Scientist: The surface in question, on an Azospirillum helix-turn-helix domain-containing protein, is largely helical, with hydrophobic side chains among arginines and aspartates.

The target is: MGSQDPTSVDELGSRISLVVGLYKTKTQAARSAGTTLEMLNRYIRGEHKLPLEKATGLCEPVGVSMNWLAWGIGPMLLSDCTPAAPSALDRMDEALLANLVEGVDVFLAAEDLQLPPRHKARVTVLFYRLLERRRARLQTEGSDIPPELRIGGHPVDISADPDLSDIVRLAE

The starting minibinder is: SKEEIREKAIEAFAEYAKYEIEKGGYTPEYIFEDMSYEYHDYLRDNLDFSNDESDKIILIALVKVL

Predicted complex (target, then binder):
């Protein structure tokens, strides 16, 4: 079985396009790379090979790995190349998780919604990570912690949080 | 507009997440927890989203590629 040559101009152009997509506009990506929009399009189409200094300017602001851009191997974002923080899965807050699981079920019943079981499971874990992150920020800021985020609290009120309720509906 | 920027940011991260799920075998939860913080900071520091909105953008993107 043959594999694609990761250094081919077609494969490089595809990866450049992914990086450009992280910018607000293609014009901003071109400015960051130190090139014109016309030349950026030529790099994407594989008509010219992207010079190293322009690749650096393209990748740095959006946290893209130069190794990934050049070779297509490893993670695209540099966040995956730093030492990982201890896994939060090993330290789940069982009370928060229970409050969230109950909150999701209460919300789905109240809204007469059903999620595919896989989506419900994924959304529940994603919400847990989001709520942990919110709690950590509030603690760092010295702000009051809402009751649903405290030990011994009550079910997470998804209907009271537009961020969460909109996401549940999106997952349907 | 700010809403157009938000929608583009959602789609961009969804593309990245789809790539990592398909090629790297990562779960959406792992991507959120361990593979999103530089983009979160880019959204906050360069596109002027709040911390909560930056997390929301990433979470919406992940739900779109479930």
């Amino acid at each position: 079985m043959g594999s694609q040559d990761p250094t081919s101009v077609d494969e490089l152009g595809s990866r450049i396009s992914l990086v450009v997509g992280l910018y607000k506009t293609k014009t901003q990506a071109a400015r960051s790379a130190g090139t014109t929009l016309e030349m950026l399009n030529r790099y994407i189409r594989g008509e010219h090979k992207l010079p190293l200094e322009k690749a650096t300017g393209l990748c740095e602001p959006v946290g893209v790995s130069m190794n990934w851009l050049a070779w297509g191997i490893g993670p695209m974002l540099l966040s995956d190349c730093t030492p990982a923080a201890p896994s939060a899965l090993d330290r789940m807050d069982e009370a928060l998780l229970a409050n969230l699981v109950e909150g999701v079920d209460v919300f789905l019943a109240a809204e007469d919604l059903q999620l595919p079981p896989r989506h419900k499971a994924r959304v529940t874990v994603l919400f847990y990570r989001l709520l942990e992150r919110r709690r950590a920020r509030l603690q760092t800021e010295g702000s009051d912690i809402p009751p649903e985020l405290r030990i011994g609290g009550h079910p997470v009120d998804i209907s009271a949080d537009p961020d969460l309720s909109d996401i549940v509906r999106l997952a349907e | 507009s700010k809403e157009e920027i938000r929608e583009k940011a959602i789609e961009a991260f969804a593309e990245y997440a789809k790539y990592e799920i398909e090629k790297g075998g990562y779960t959406p939860e792992y991507i959120f927890e361990d593979m999103s913080y530089e983009y979160h900071d880019y959204l906050r520091d360069n596109l002027d989203f709040s911390n909560d909105e930056s997390d929301k953008i990433i979470l919406i993107a992940l739900v779109k590629v479930l």

How do they meet?

Colleague: Binder helices 2 and 3 cover the target's Leu126, Leu130 and Ile167, with further contacts around its Trp68 and Met76. The binder has 66 residues, so higher numbers always mean the target. All structures and outcomes here are model predictions, not measurements.

Scientist: What does the first step, E33Q with E38D in helix 2, do?

Colleague: It scores about level, so the start remains the working design. Gln33 still lies against Arg129 and removes a negative charge near Glu132, while the shorter Asp38 loses Leu78.

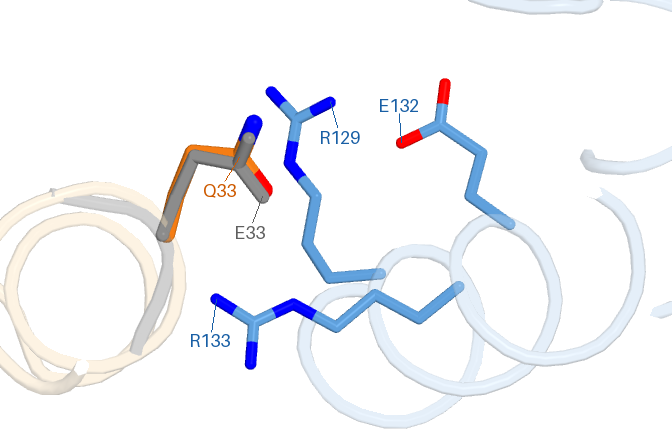
E33Q near Arg129, Glu132 and Arg133, with the old side chain gray, the new orange and target residues blue. Only one of the repeated predictions is pictured each time, with dashes for its possible hydrogen bonds; only those that persist from model to model count as bonds in the text.

Scientist: And M35Y in helix 2 with L59N in helix 3?

Colleague: That underperforms in silico. Met35 touched Asp80, and Leu59 sat against Leu126, Phe127 and Ile167. The variant cannot be placed reliably, though polar asparagine plausibly suits that oily patch poorly.

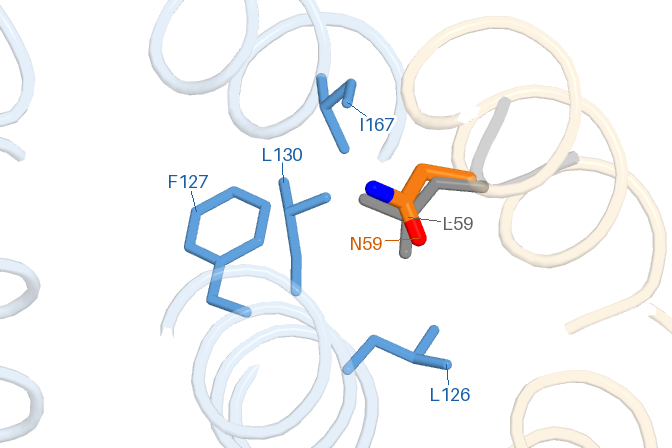
L59N laid onto the earlier pose, beside Leu126, Phe127, Leu130 and Ile167.

Scientist: What about N51A in helix 3 and L66F at the chain's end?

Colleague: This is a far better predicted binder and becomes the working design. Ala51 touches Arg137, as asparagine did. Leu66 reached only His119 and Arg122; in a shifted pose, Phe66 adds Val123, Leu126 and Ala171. The ring may fill a hydrophobic pocket, but neither mutation is isolated.

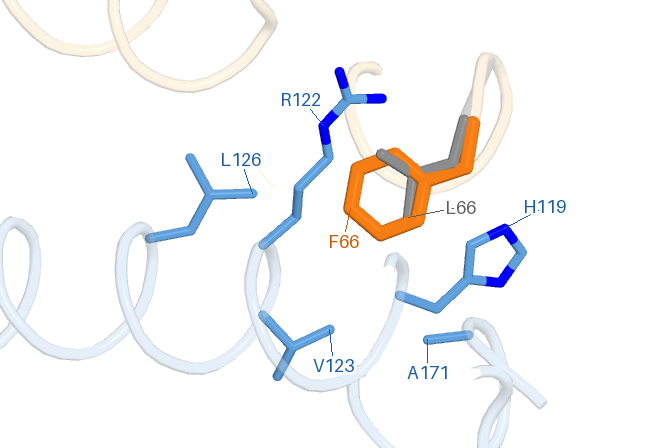
L66F among His119, Arg122, Val123, Leu126 and Ala171.

Scientist: From there, E33M and L59F?

Colleague: The calculation strongly disfavors them. Met33 gives up the salt bridge Glu33 now makes with Arg129. Phe59 meets the same hydrophobic residues as leucine, yet the binder moves. Lost charge pairing, crowding or both could be responsible.

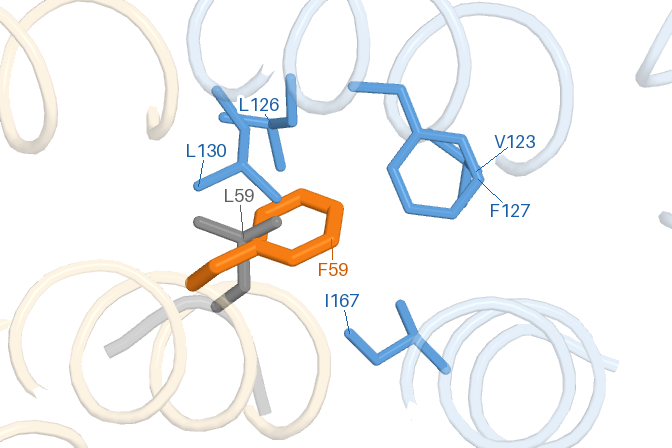
L59F beside Leu126, Phe127, Leu130 and Ile167.

Scientist: How do D52S, in helix 3, and F66W fare?

Colleague: They are far inferior by the score. Ser52 loses aspartate's salt bridge to Arg137 and only grazes Asp163. Trp66 keeps phenylalanine's partners, but the pose changes and Leu59 leaves Phe127, perhaps to accommodate the larger ring.

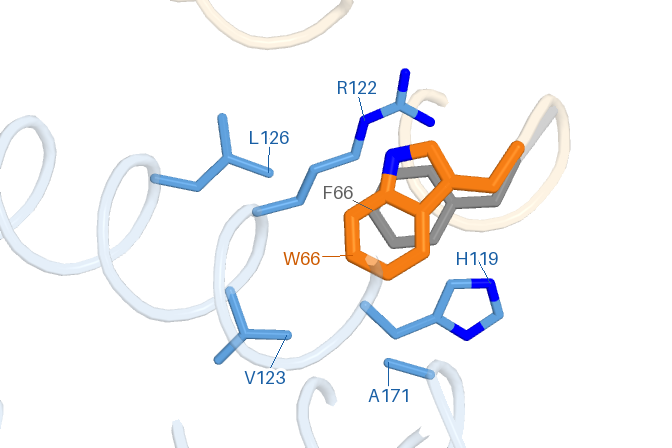
F66W among His119, Arg122, Val123, Leu126 and Ala171.

Scientist: Take K56R, also in helix 3, with F66L.

Colleague: That pair underperforms badly in silico. Arg56 preserves lysine's salt bridge to Asp163, whereas Leu66 loses Val123, Leu126 and Ala171 as the binder shifts. The lost packing seems the likelier cause.

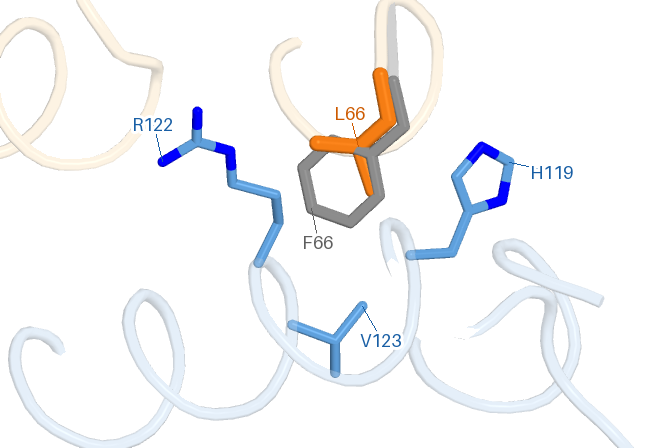
F66L near His119, Arg122 and Val123.

Scientist: And E33V with F66M?

Colleague: They make a poorer predicted binder. Val33 trades the Arg129 salt bridge for a backbone hydrogen bond with Arg133. The pose moves, and flexible Met66 reaches only His119 and Arg122. Either loss could matter.

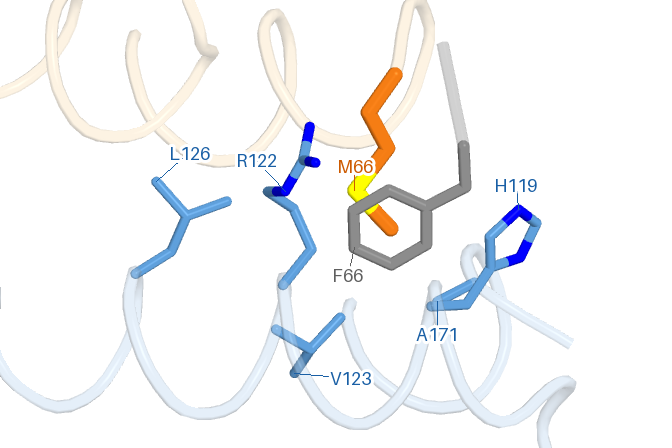
F66M with His119, Arg122, Val123, Leu126 and Ala171.

Scientist: What happens with K23E in helix 1 and I60F in helix 3?

Colleague: The calculation favors this step, and both mutations carry forward. Position 23 has no lasting target contact either way. Ile60 touched only Ile167, while the broader Phe60 also covers Asp163 and Asp166. Binder Arg6 gains a salt bridge to Asp163 and Val63 reaches Ile167, possibly outweighing Asp52's new proximity to negative Asp161.

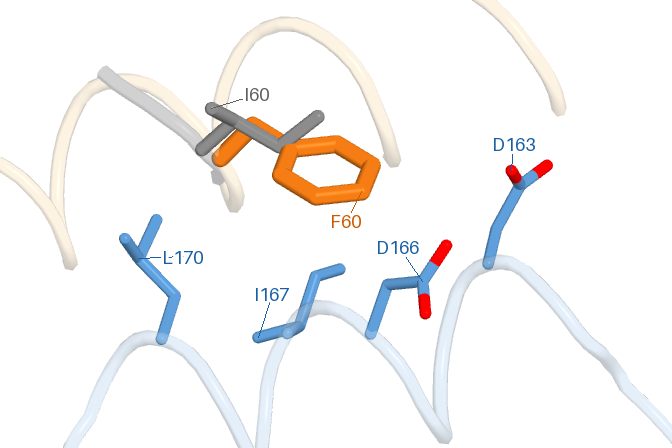
I60F beside Asp163, Asp166, Ile167 and Leu170.

Scientist: Next, E33M with K56Y?

Colleague: It is inferior by the score. Glu33 paired with Arg129 and Arg133, and Lys56 with Asp161 and Asp163. In the altered pose, Met33 merely rests against those arginines, while Tyr56 gains Leu130 and Leu164 and hydrogen-bonds to Arg134 and Asp161. These contacts apparently cannot replace the salt bridges.

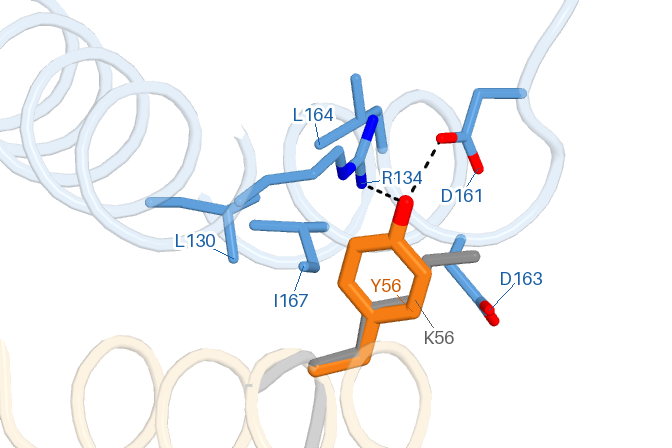
K56Y among Leu130, Arg134, Asp161, Asp163 and Leu164.

Scientist: What of D52Q and F66Y?

Colleague: They give a much poorer predicted binder, with no dependable pose. Neutral glutamine cannot keep Asp52's current salt bridge to Arg134, and tyrosine adds a hydroxyl to a ring that had hydrophobic neighbors. Both explanations are tentative.

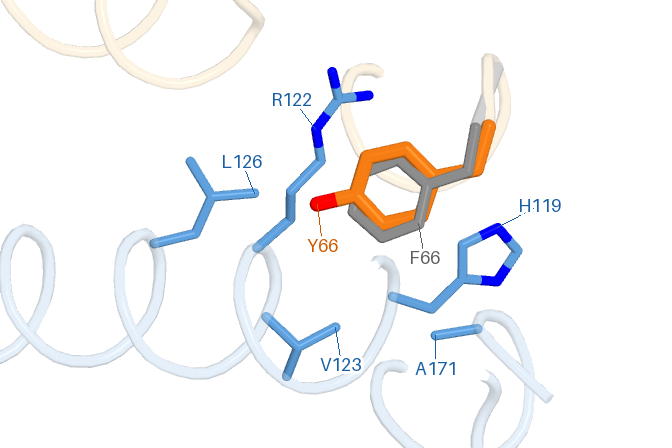
F66Y with His119, Arg122, Val123, Leu126 and Ala171.

Scientist: Suppose helix 3 takes A51V and V63F.

Colleague: That step is heavily disfavored by the calculation. Position 51 keeps Arg137. Val63 touched Ile167, Leu170 and Ala171; Phe63 leaves Leu170 and spreads onto Val123, Leu126 and Phe127. The binder shifts and Phe66 loses Val123, Leu126 and Ala171, suggesting that the two rings compete for one pocket.

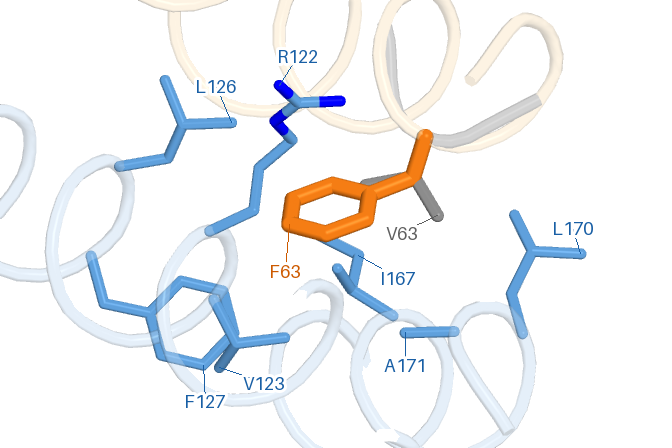
V63F among Val123, Leu126, Phe127, Ile167, Leu170 and Ala171.

Scientist: And D55W, in the same helix, with F66Q?

Colleague: They underperform by a wide margin in silico. Trp55 still touches Leu130 but forfeits salt bridges to Arg133 and Arg137. Polar Gln66 retains only Arg122, with a hydrogen bond. The repositioned binder brings its Tyr37 to Arg133, seemingly too little compensation.

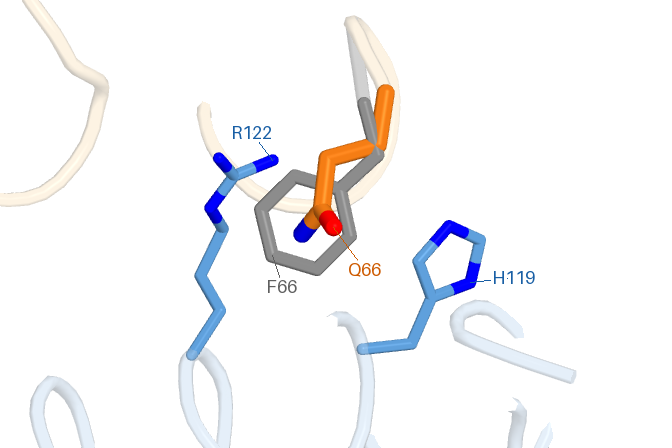
F66Q near His119 and Arg122.

Scientist: How about R6K in helix 1 with F66Y?

Colleague: By the score, it is far inferior. Lys6 keeps the Asp163 salt bridge, but Tyr66 only brushes Arg122 in a changed pose, and binder Phe32 loses Leu126. Both steps containing Tyr66 fare badly, so burying its hydroxyl may be costly.

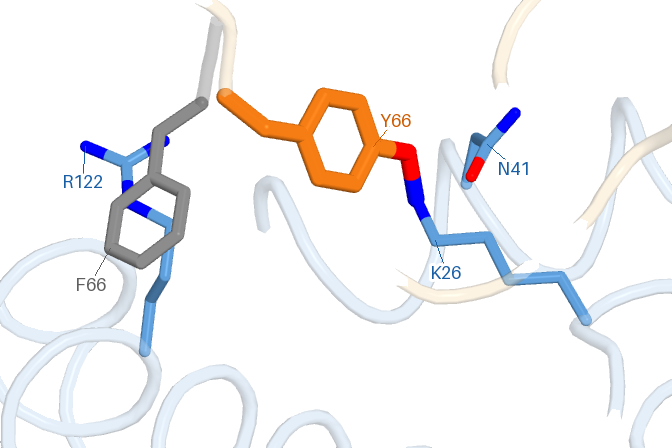
F66Y with the target's Lys26, Asn41 and Arg122.

Scientist: Then D34N in helix 2 with F60K?

Colleague: The calculation rates it about equal, so the working design stands. Neither residue at 34 engages the target steadily. Lys60 keeps Ile167 and exchanges the two aspartates for Leu170; its long carbon chain may substitute for the ring.

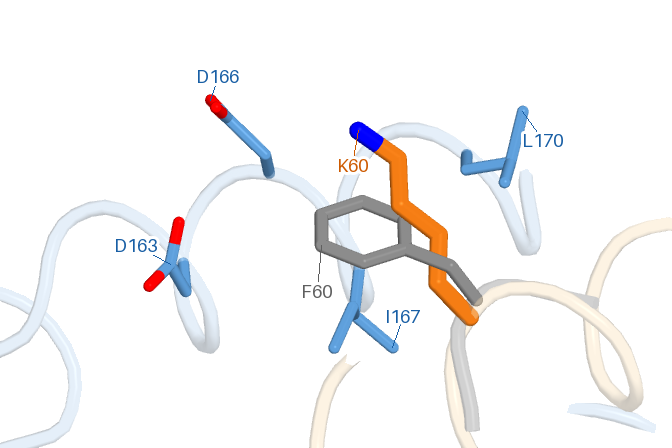
F60K beside Asp163, Asp166, Ile167 and Leu170.

Scientist: And D34N with L59I?

Colleague: This outperforms the working design in silico and replaces it. Asn34 again has no stable partner. Ile59, branched nearer the backbone, keeps Leu126, Leu130 and Ile167 but drops Phe127, and binder Glu29 loses some packing against Arg122. The contacts don't explain the gain.

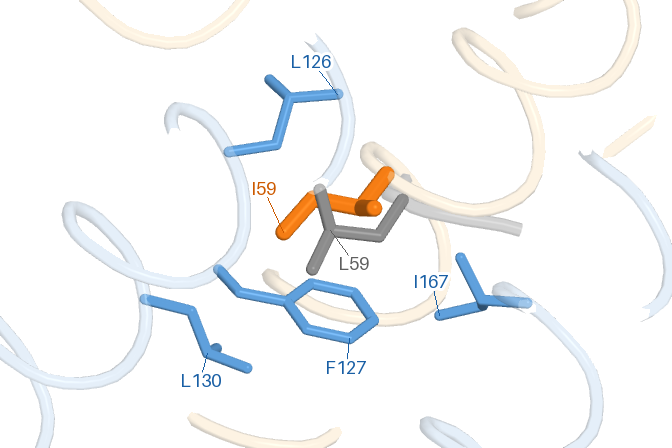
L59I beside Leu126, Phe127, Leu130 and Ile167.

Scientist: What do P28D, in helix 2, and F66L give?

Colleague: Roughly a tie by the score, and neither is kept. Leu66 again reaches only His119 and Arg122. Pro28 simply touched Arg122; Asp28 adds a salt bridge there and contacts Leu126, while Val63 gains Val123 in the shifted pose. These gains may offset the missing ring.

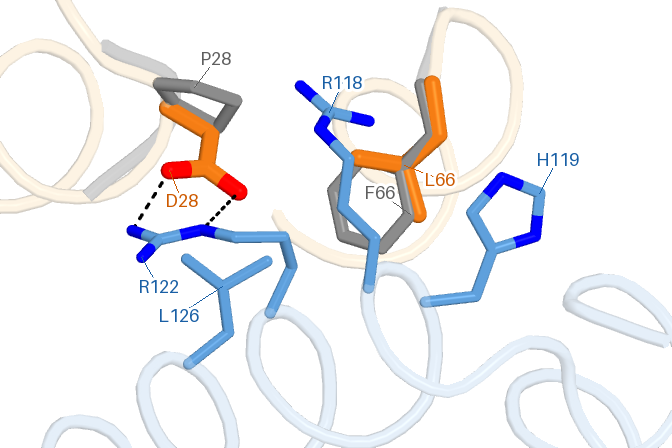
F66L and P28D near Arg118, His119, Arg122 and Leu126.

Scientist: And E29Q, in helix 2, with F60W?

Colleague: The calculation disfavors it. Gln29 stays against Val125 but loses the Arg122 salt bridge. Trp60 adds Asp163 to the ring's current partners, Asp166 and Ile167. The lost charge is a plausible cause, though tryptophan's bulk could contribute.

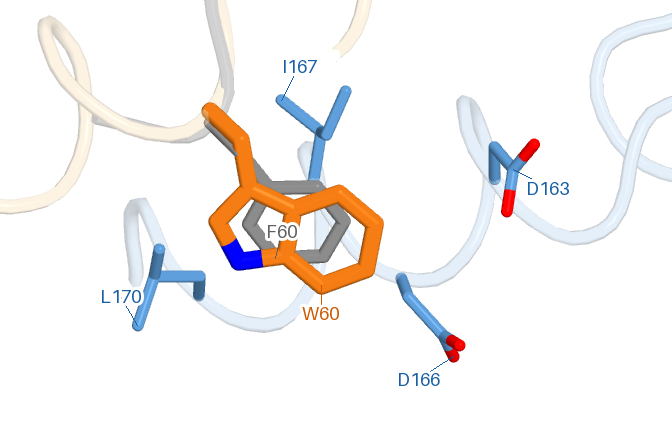
F60W beside Asp163, Asp166, Ile167 and Leu170.

Scientist: Which design is best overall?

Colleague: The one carrying K23E, D34N, N51A, L59I, I60F and L66F. It is a far better predicted binder than the start, with a confidently modelled interface.

Its sequence is: SKEEIREKAIEAFAEYAKYEIEEGGYTPEYIFENMSYEYHDYLRDNLDFSADESDKIIIFALVKVF

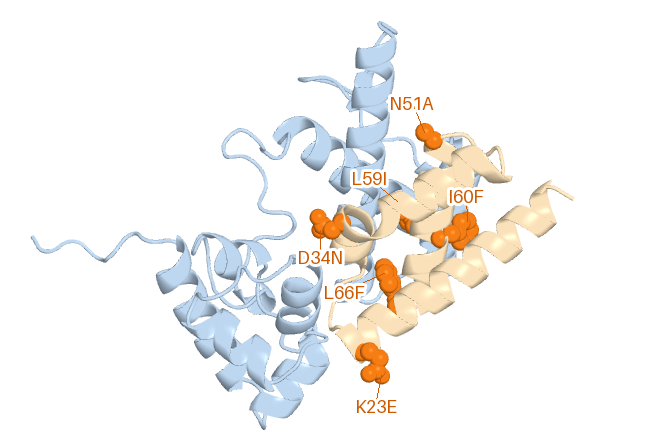
The final complex, with the target pale blue, the binder pale orange and mutated side chains as orange spheres.

Scientist: So what does this target want from a binder?

Colleague: The predictions favor a hydrophobic center ringed by complementary charges, though paired mutations leave individual roles inferred. Binder Phe32, Ile59, Leu62 and Val63 cover the patch around Leu126 and Ile167, and Phe66 reaches Val123 and Ala171. Position 60 appears to accept phenylalanine or lysine against Ile167. Around these, acidic residues at 29, 33, 52 and 55 pair with target arginines, while binder Arg6 and Lys56 meet target aspartates.

The calculations argue against removing those salt bridges, placing phenylalanine at 59 or 63, or putting asparagine at 59. At 66, they discourage polar or larger side chains, and a smaller one keeps pace only alongside new contacts elsewhere.